Side-chain changes in a minibinder for a pyridoxamine 5'-phosphate oxidase domain

The target is pyridoxamine 5'-phosphate oxidase putative domain-containing protein.

Target sequence: MSIPPAALRMVEVSGAEALWLLEGSSLGRLVYAQRELTVVRPGRHVWEYGRLVVRTPVPAPAVPATATYQVDEIRAVAGTGWTVTVSGPAEVITNPDEAAHYLRTLSGWTHGPHDTLMRLHPKTVSGFRLARAEV

Starting binder: MNEAVLELIREAMKSFARVLIKNNGRKGMKELARKYIKSTLVIPEESKEELFEEMMEIMEKIIEELEQ

This is the structural model for those sequences.
């Protein structure tokens, strides 16, 4: 007996599930204020030790004290997807051994004249994902 | 497009729009919304202009909420 696919619906996820989704991804975008403009820049990330580490073309002096980072993966035909937004305190990684570690972990980055490693500490985490309703 | 997929896209756009509006109000909103759509969503090219207009509608609604 064949049952049709359950109806697709959007659900809000817990902060822990949102971080789990973010951990399983590697590309996102930073959103921050520069003077009076909102700037959107790409980022490649990894989740380690309760922190988000982002490699980005944002110039190091422009890294804000509080940053917002967003990741989404939406595959409309497959009917799968999610979006996660993380905000919190941010700082540039300046320790040479730590920087070397993360440049190896986030290798292959080639975007733009600036190449900055920063750390973001999640204070606010929210997310949504697609789910199949039970029939 | 499936309605639940549209709802998810709308929520992603709202999260993005709130950050844009909080920092800039309406200034530069159209250009930044286009950058979001071009850079972020895995969707067919023919759908992207429709999503831009939905983004603008969402941003206008958020602005109304902030203005009371």
């Amino acid at each position: 007996m064949s049952i049709p696919p359950a109806a697709l619906r959007m659900v809000e996820v817990s902060g822990a599930e949102a971080l789990w989704l973010l951990e399983g991804s590697s590309l996102g975008r930073l959103v921050y204020a520069q003077r009076e403009l909102t700037v959107v820049r790409p980022g490649r990330h990894v989740w380690e030790y309760g922190r988000l580490v982002v490699r980005t073309p944002v110039p190091a002096p422009a890294v804000p004290a509080t940053a917002t980072y967003q990741v989404d993966e939406i595959r409309a035909v497959a009917g799968t997807g999610w979006t996660v937004t993380v905000s919190g305190p941010a700082e540039v990684i300046t320790n040479p051994d730590e920087a070397a570690h993360y440049l190896r972990t986030l290798s292959g980055w080639t975007h733009g004249p600036h190449d900055t490693l920063m750390r973001l500490h999640p204070k606010t985490v929210s997310g949504f994902r697609l789910a199949r309703a039970e029939v | 497009m499936n309605e639940a997929v549209l709802e998810l896209i709308r929520e992603a756009m709202k999260s993005f729009a709130r950050v844009l509006i909080k920092n800039n109000g309406r200034k530069g909103m159209k250009e930044l919304a286009r950058k979001y759509i071009k850079s972020t969503l895995v969707i067919p090219e023919e759908s992207k202009e429709e999503l831009f207009e939905e983004m603008m509608e969402i941003m206008e609604k958020i602005i109304e909420e902030l203005e009371q």

All structures and effects described here are computed predictions, and no binding was measured.

1. With Asn2→Thr and Ala12→Gln in the binder, predicted engagement of the target wanes. Asn2 normally touches the target's Leu8, while Ala12, in the first helix, faces its Thr83. The candidate cannot be placed reliably, perhaps because glutamine needs more room than alanine. The starting design remains the baseline.

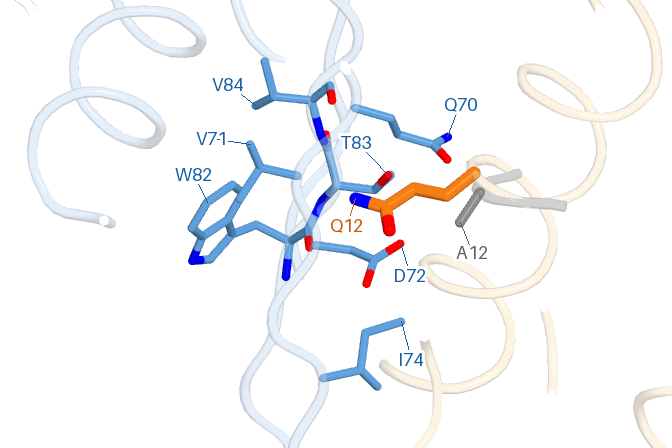
Ala12→Gln overlaid on the baseline pose near target Ile74 and Thr83, with the old side chain gray, the new one orange and target residues blue. In every panel, a dashed line is a polar contact in that particular model; the text counts only contacts that most of the models share.

2. For Glu11→His with Ala12→Gln, the prediction in a word is worse. Histidine replaces a flexible acidic side chain lying against the target's Met10 and Phe128. Again no dependable pose emerges, and either change could be responsible.

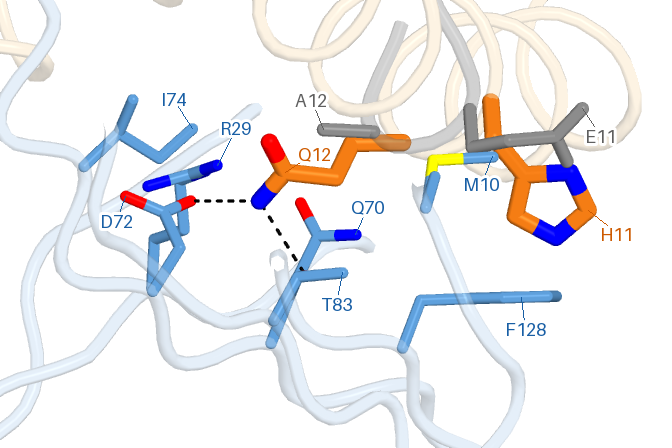
Glu11→His and Ala12→Gln near target Met10, Thr83 and Phe128.

3. If Ala12→Gln and Tyr36→Phe are introduced, binding is expected to weaken. Tyr36, in the second helix, meets the target's Arg29, and phenylalanine retains its ring, yet placement is uncertain. Gln12 is the common suspect in the candidates so far, though it never appears alone.

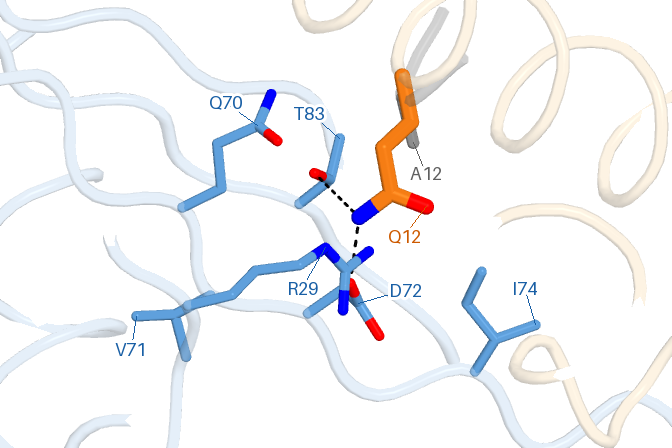
Ala12→Gln near target Asp72, Ile74 and Thr83.

4. With Glu7→Leu and Phe16→Tyr, modelled engagement intensifies sharply. Leu7 keeps the contact with the target's Met10, offering it a nonpolar partner. Tyr16 still covers target Val31 and Val40 and also reaches Arg29, plausibly because a hydroxyl-tipped ring suits this border between nonpolar and charged surface.

Elsewhere, binder Leu32 gains contact with target Val40, Asn24 loses its side-chain hydrogen bonds to target Thr38, and Thr40 stops resting against target Arg29. The credit cannot be divided, and both changes enter the baseline.

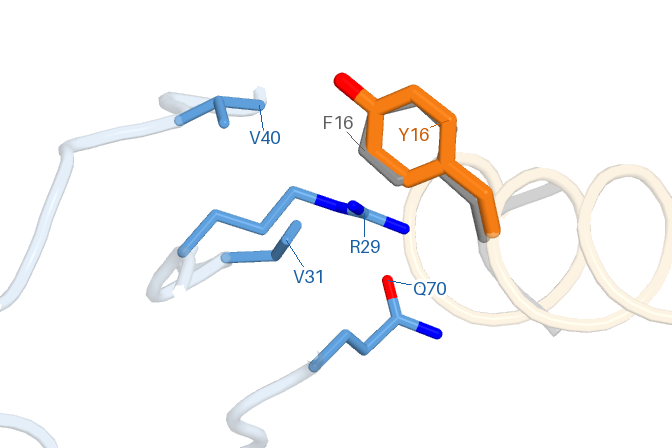
Phe16→Tyr beside target Arg29, Val31, Val40 and Gln70.

5. Leu7→Ala with Tyr36→Phe comes out, in a word, neutral in the prediction. Ala7 still touches the target's Met10. Phe36 stays against target Arg29 and Asp72 but loses tyrosine's hydrogen bond to Asp72. Unless the effects cancel, neither that bond nor leucine's bulk seems essential. The baseline keeps Leu7 and Tyr36.

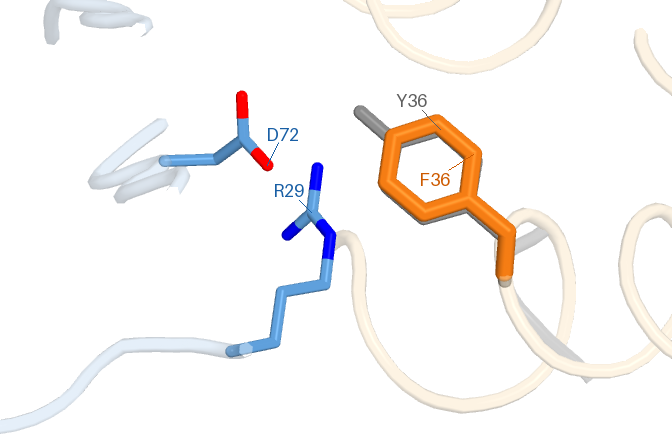
Tyr36→Phe beside target Arg29 and Asp72.

6. If Ile9→Val and Glu11→Ile are made, binding is predicted to weaken greatly. Valine shortens the side chain that meets the target's Ile74, and isoleucine puts a branched, uncharged group by its Met10 and Phe128. No reliable complex results, so extra hydrophobicity there is no guarantee of a gain.

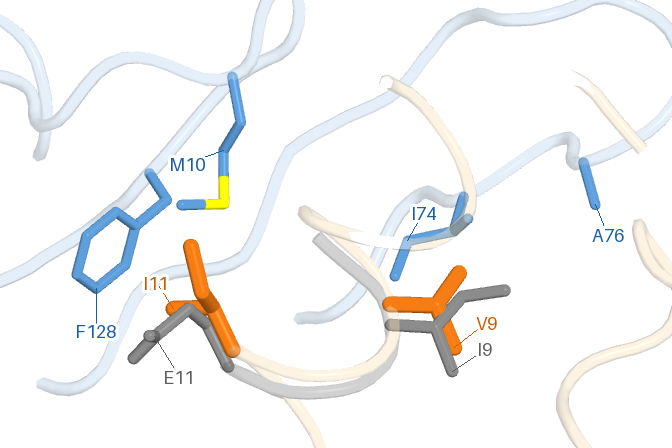
Ile9→Val and Glu11→Ile overlaid on the baseline pose near target Met10, Ile74 and Phe128.

7. Under Ser15→Leu and Lys38→Glu, computed engagement falls steeply. Ser15 has a backbone hydrogen bond with the target's Gln70, whereas Lys38 has no lasting target contact. The candidate's position is unresolved. Leucine may crowd the interface, although the charge reversal could also unsettle the binder.

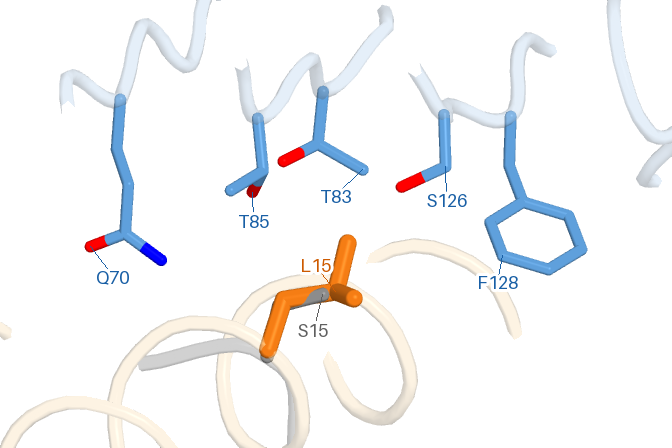
Ser15→Leu near target Gln70, Thr85 and Phe128.

8. The forecast for Leu8→Asn with Glu11→Val is simply much worse. The binder's Leu8 nestles among target Met10, Ile74, Gly81, Trp82, Phe128 and Leu130. Burying a polar amide in this largely nonpolar patch is probably costly, and no trustworthy pose is found. Valine also alters the neighboring contact with Met10 and Phe128, so it may contribute.

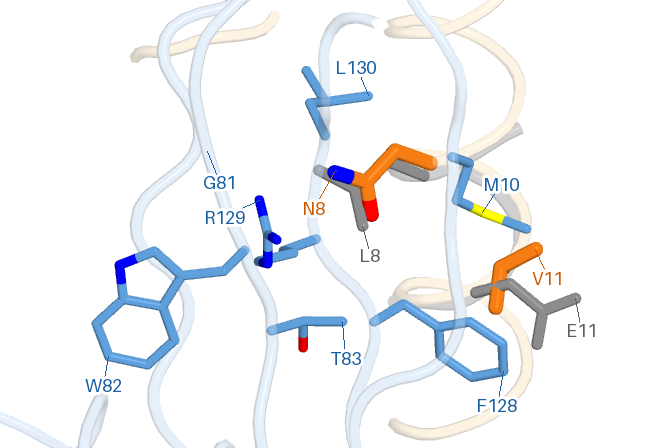
Leu8→Asn and Glu11→Val overlaid on the baseline pose near target Met10, Trp82, Phe128 and Leu130.

9. If the binder takes Val19→Asn and Asn24→Phe, binding is expected to drop markedly. Val19 rests on the target's Val31 and Thr68, and loop residue Asn24 has a backbone hydrogen bond with its Thr38. Making the former polar and the latter bulky may spoil both fits, and the model cannot settle on a placement.

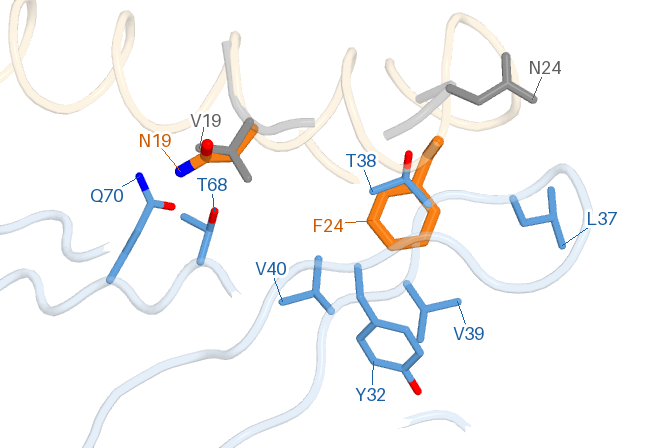
Val19→Asn and Asn24→Phe overlaid on the baseline pose near target Leu37, Thr38 and Thr68.

10. With Ala4→Glu and Tyr16→Leu, predicted engagement declines severely, and the binder sits differently. Position 4 leaves the target's Leu8 and Arg9 for Pro42, while position 16 leaves Arg29, Val31 and Val40 for Ile74 and Leu130. The small alanine, the aromatic ring or both may help hold the original alignment.

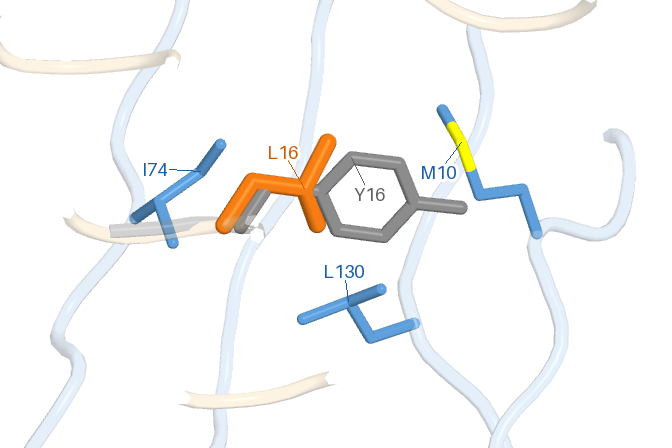
Tyr16→Leu near target Met10, Ile74 and Leu130, with the baseline binder overlaid on the candidate's pose.

11. Summed up briefly, Tyr16→Arg with Leu41→Ile is predicted to be far worse. Loop residue Leu41 only grazes the target's Ile74, which makes arginine the likelier cause. It brings positive charge toward target Arg29 and removes the ring covering Val31 and Val40. No credible pose remains.

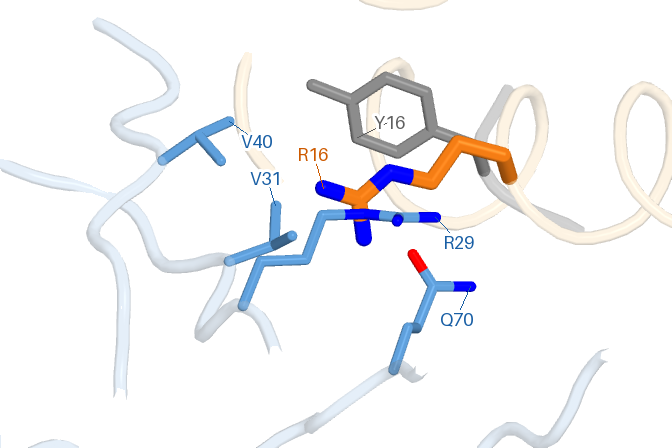
Tyr16→Arg overlaid on the baseline pose near target Arg29, Val31 and Val40.

12. If Glu11→His and Tyr16→Phe are combined, modelled binding weakens greatly, with no secure placement. Phe16 covered the target's Val31 and Val40 in the starting design, so the missing hydroxyl may not explain everything. Histidine beside target Met10 and Phe128, also present in candidate 2, is another suspect.

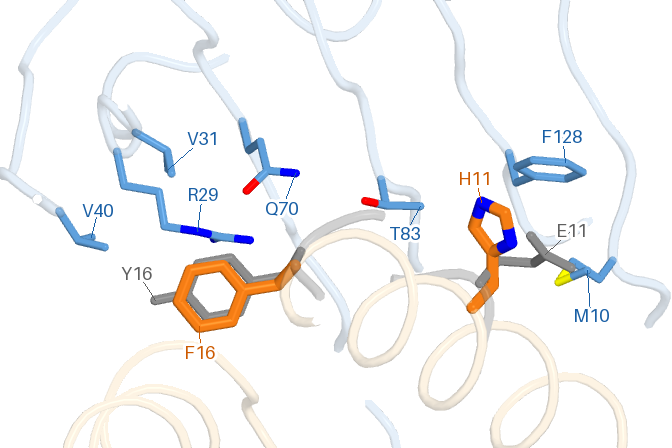
Glu11→His and Tyr16→Phe near target Met10, Arg29, Val31 and Phe128.

13. With Leu20→Phe and Lys27→Tyr, expected engagement fades substantially. Leu20 lies against the target's Thr38 and has a backbone hydrogen bond with it. Lys27 touches target Leu37 and forms a salt bridge with Glu36, which tyrosine cannot reproduce. Lost charge pairing or crowding by the rings could explain the uncertain pose.

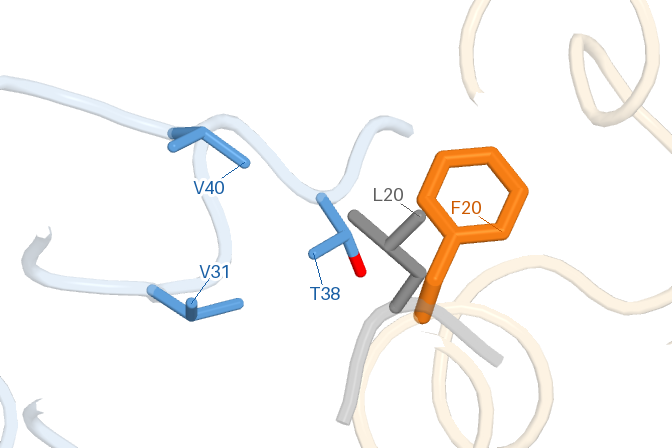
Leu20→Phe near target Val31, Thr38 and Val40.

14. The computed verdict on Ser15→Asn with Pro44→Ile is much worse, with no reliable pose. Asparagine enlarges the residue beside the target's Gln70, and isoleucine replaces a rigid loop proline touching its Val77. Together with candidate 7, this hints that position 15 has little spare room, though a looser loop could also matter.

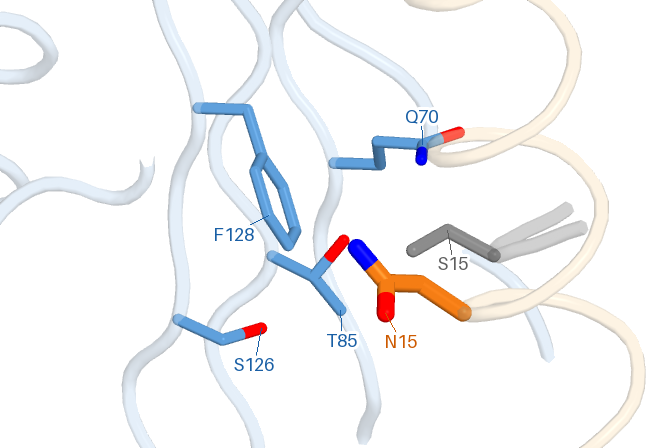
Ser15→Asn near target Gln70, Thr85 and Phe128.

15. If Ala4→Gly and Glu11→Asp are introduced, binding is predicted to suffer heavily. Both shorten side chains, removing the methyl against the target's Leu8 and Arg9 and reducing reach toward its Met10 and Phe128. Both also tend to weaken helices, which may help explain why the candidate cannot be placed.

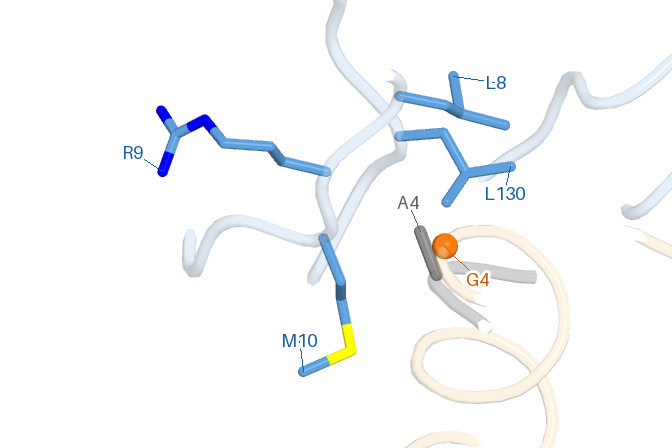
Ala4→Gly overlaid on the baseline pose near target Leu8, Arg9 and Met10.

16. With Met1→Lys and Ala12→Leu, modelled engagement diminishes sharply and the pose is undetermined. Lysine adds charge where Met1 meets the target's Ala76, and leucine adds bulk against its Thr83. Since polar glutamine and nonpolar leucine both accompany losses, size is the likelier constraint at position 12.

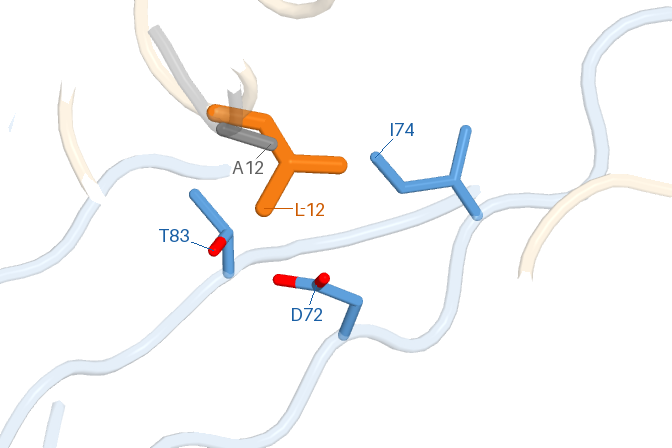
Ala12→Leu overlaid on the baseline pose near target Asp72, Ile74 and Thr83.

17. For Asn24→Ser with Tyr36→Phe, the one-word prediction is better. Where Asn24 offered only a backbone hydrogen bond, Ser24 touches the target's Leu37 and hydrogen-bonds to both the backbone and side chain of its Thr38. Phe36 keeps target Arg29 but loses Asp72, and binder Leu32 leaves target Val40.

Because Phe36 was part of neutral candidate 5, the compact serine is the likelier source of the gain, though it is not isolated. Both changes are kept.

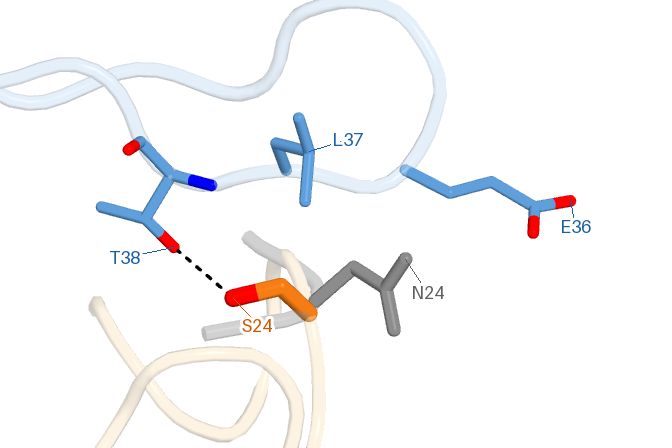
Asn24→Ser beside target Glu36, Leu37 and Thr38.

Candidate 17 is the best design overall, carrying Glu7→Leu, Phe16→Tyr, Asn24→Ser and Tyr36→Phe. It is predicted to be far better than the starting binder, with a confidently modelled interface.

Final binder: MNEAVLLLIREAMKSYARVLIKNSGRKGMKELARKFIKSTLVIPEESKEELFEEMMEIMEKIIEELEQ

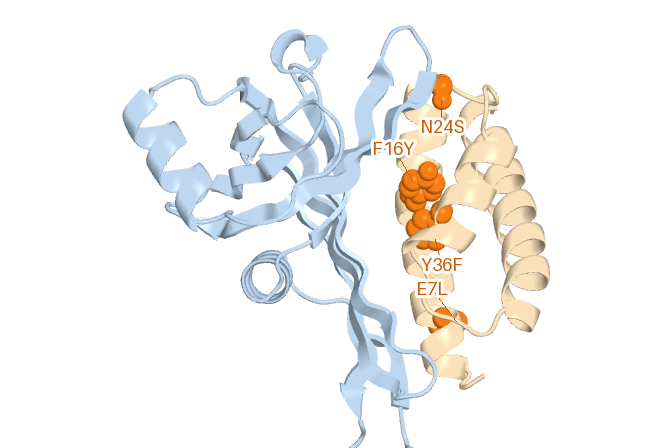
The final complex, with the target pale blue, the binder pale orange and side chains that differ from the start as orange spheres.

Because the changes come in pairs, preferences at single positions are inferences. The predictions favor a first helix that lays nonpolar side chains across the target's strands: binder Leu8 in the patch around target Met10, Ile74, Phe128 and Leu130, Ile9 against Ile74, and Val19 against Val31 and Thr68. They also favor tyrosine at binder position 16 over target Val31 and Val40, small residues at 4, 12 and 15, and glutamate at 11. Leucine or alanine appears to serve at 7.

Beside the target's Glu36, Leu37 and Thr38, the predictions favor binder Leu20, a small hydrogen-bonding residue at 24 and a positive charge at 27. An aromatic ring at 36 meets target Arg29 and seems not to need a hydroxyl. The changes to avoid, by these predictions, are polar groups at 8 or 19, added bulk at 12, 15, 20 or 24, loss of the ring at 16, and removal of the salt bridge at 27.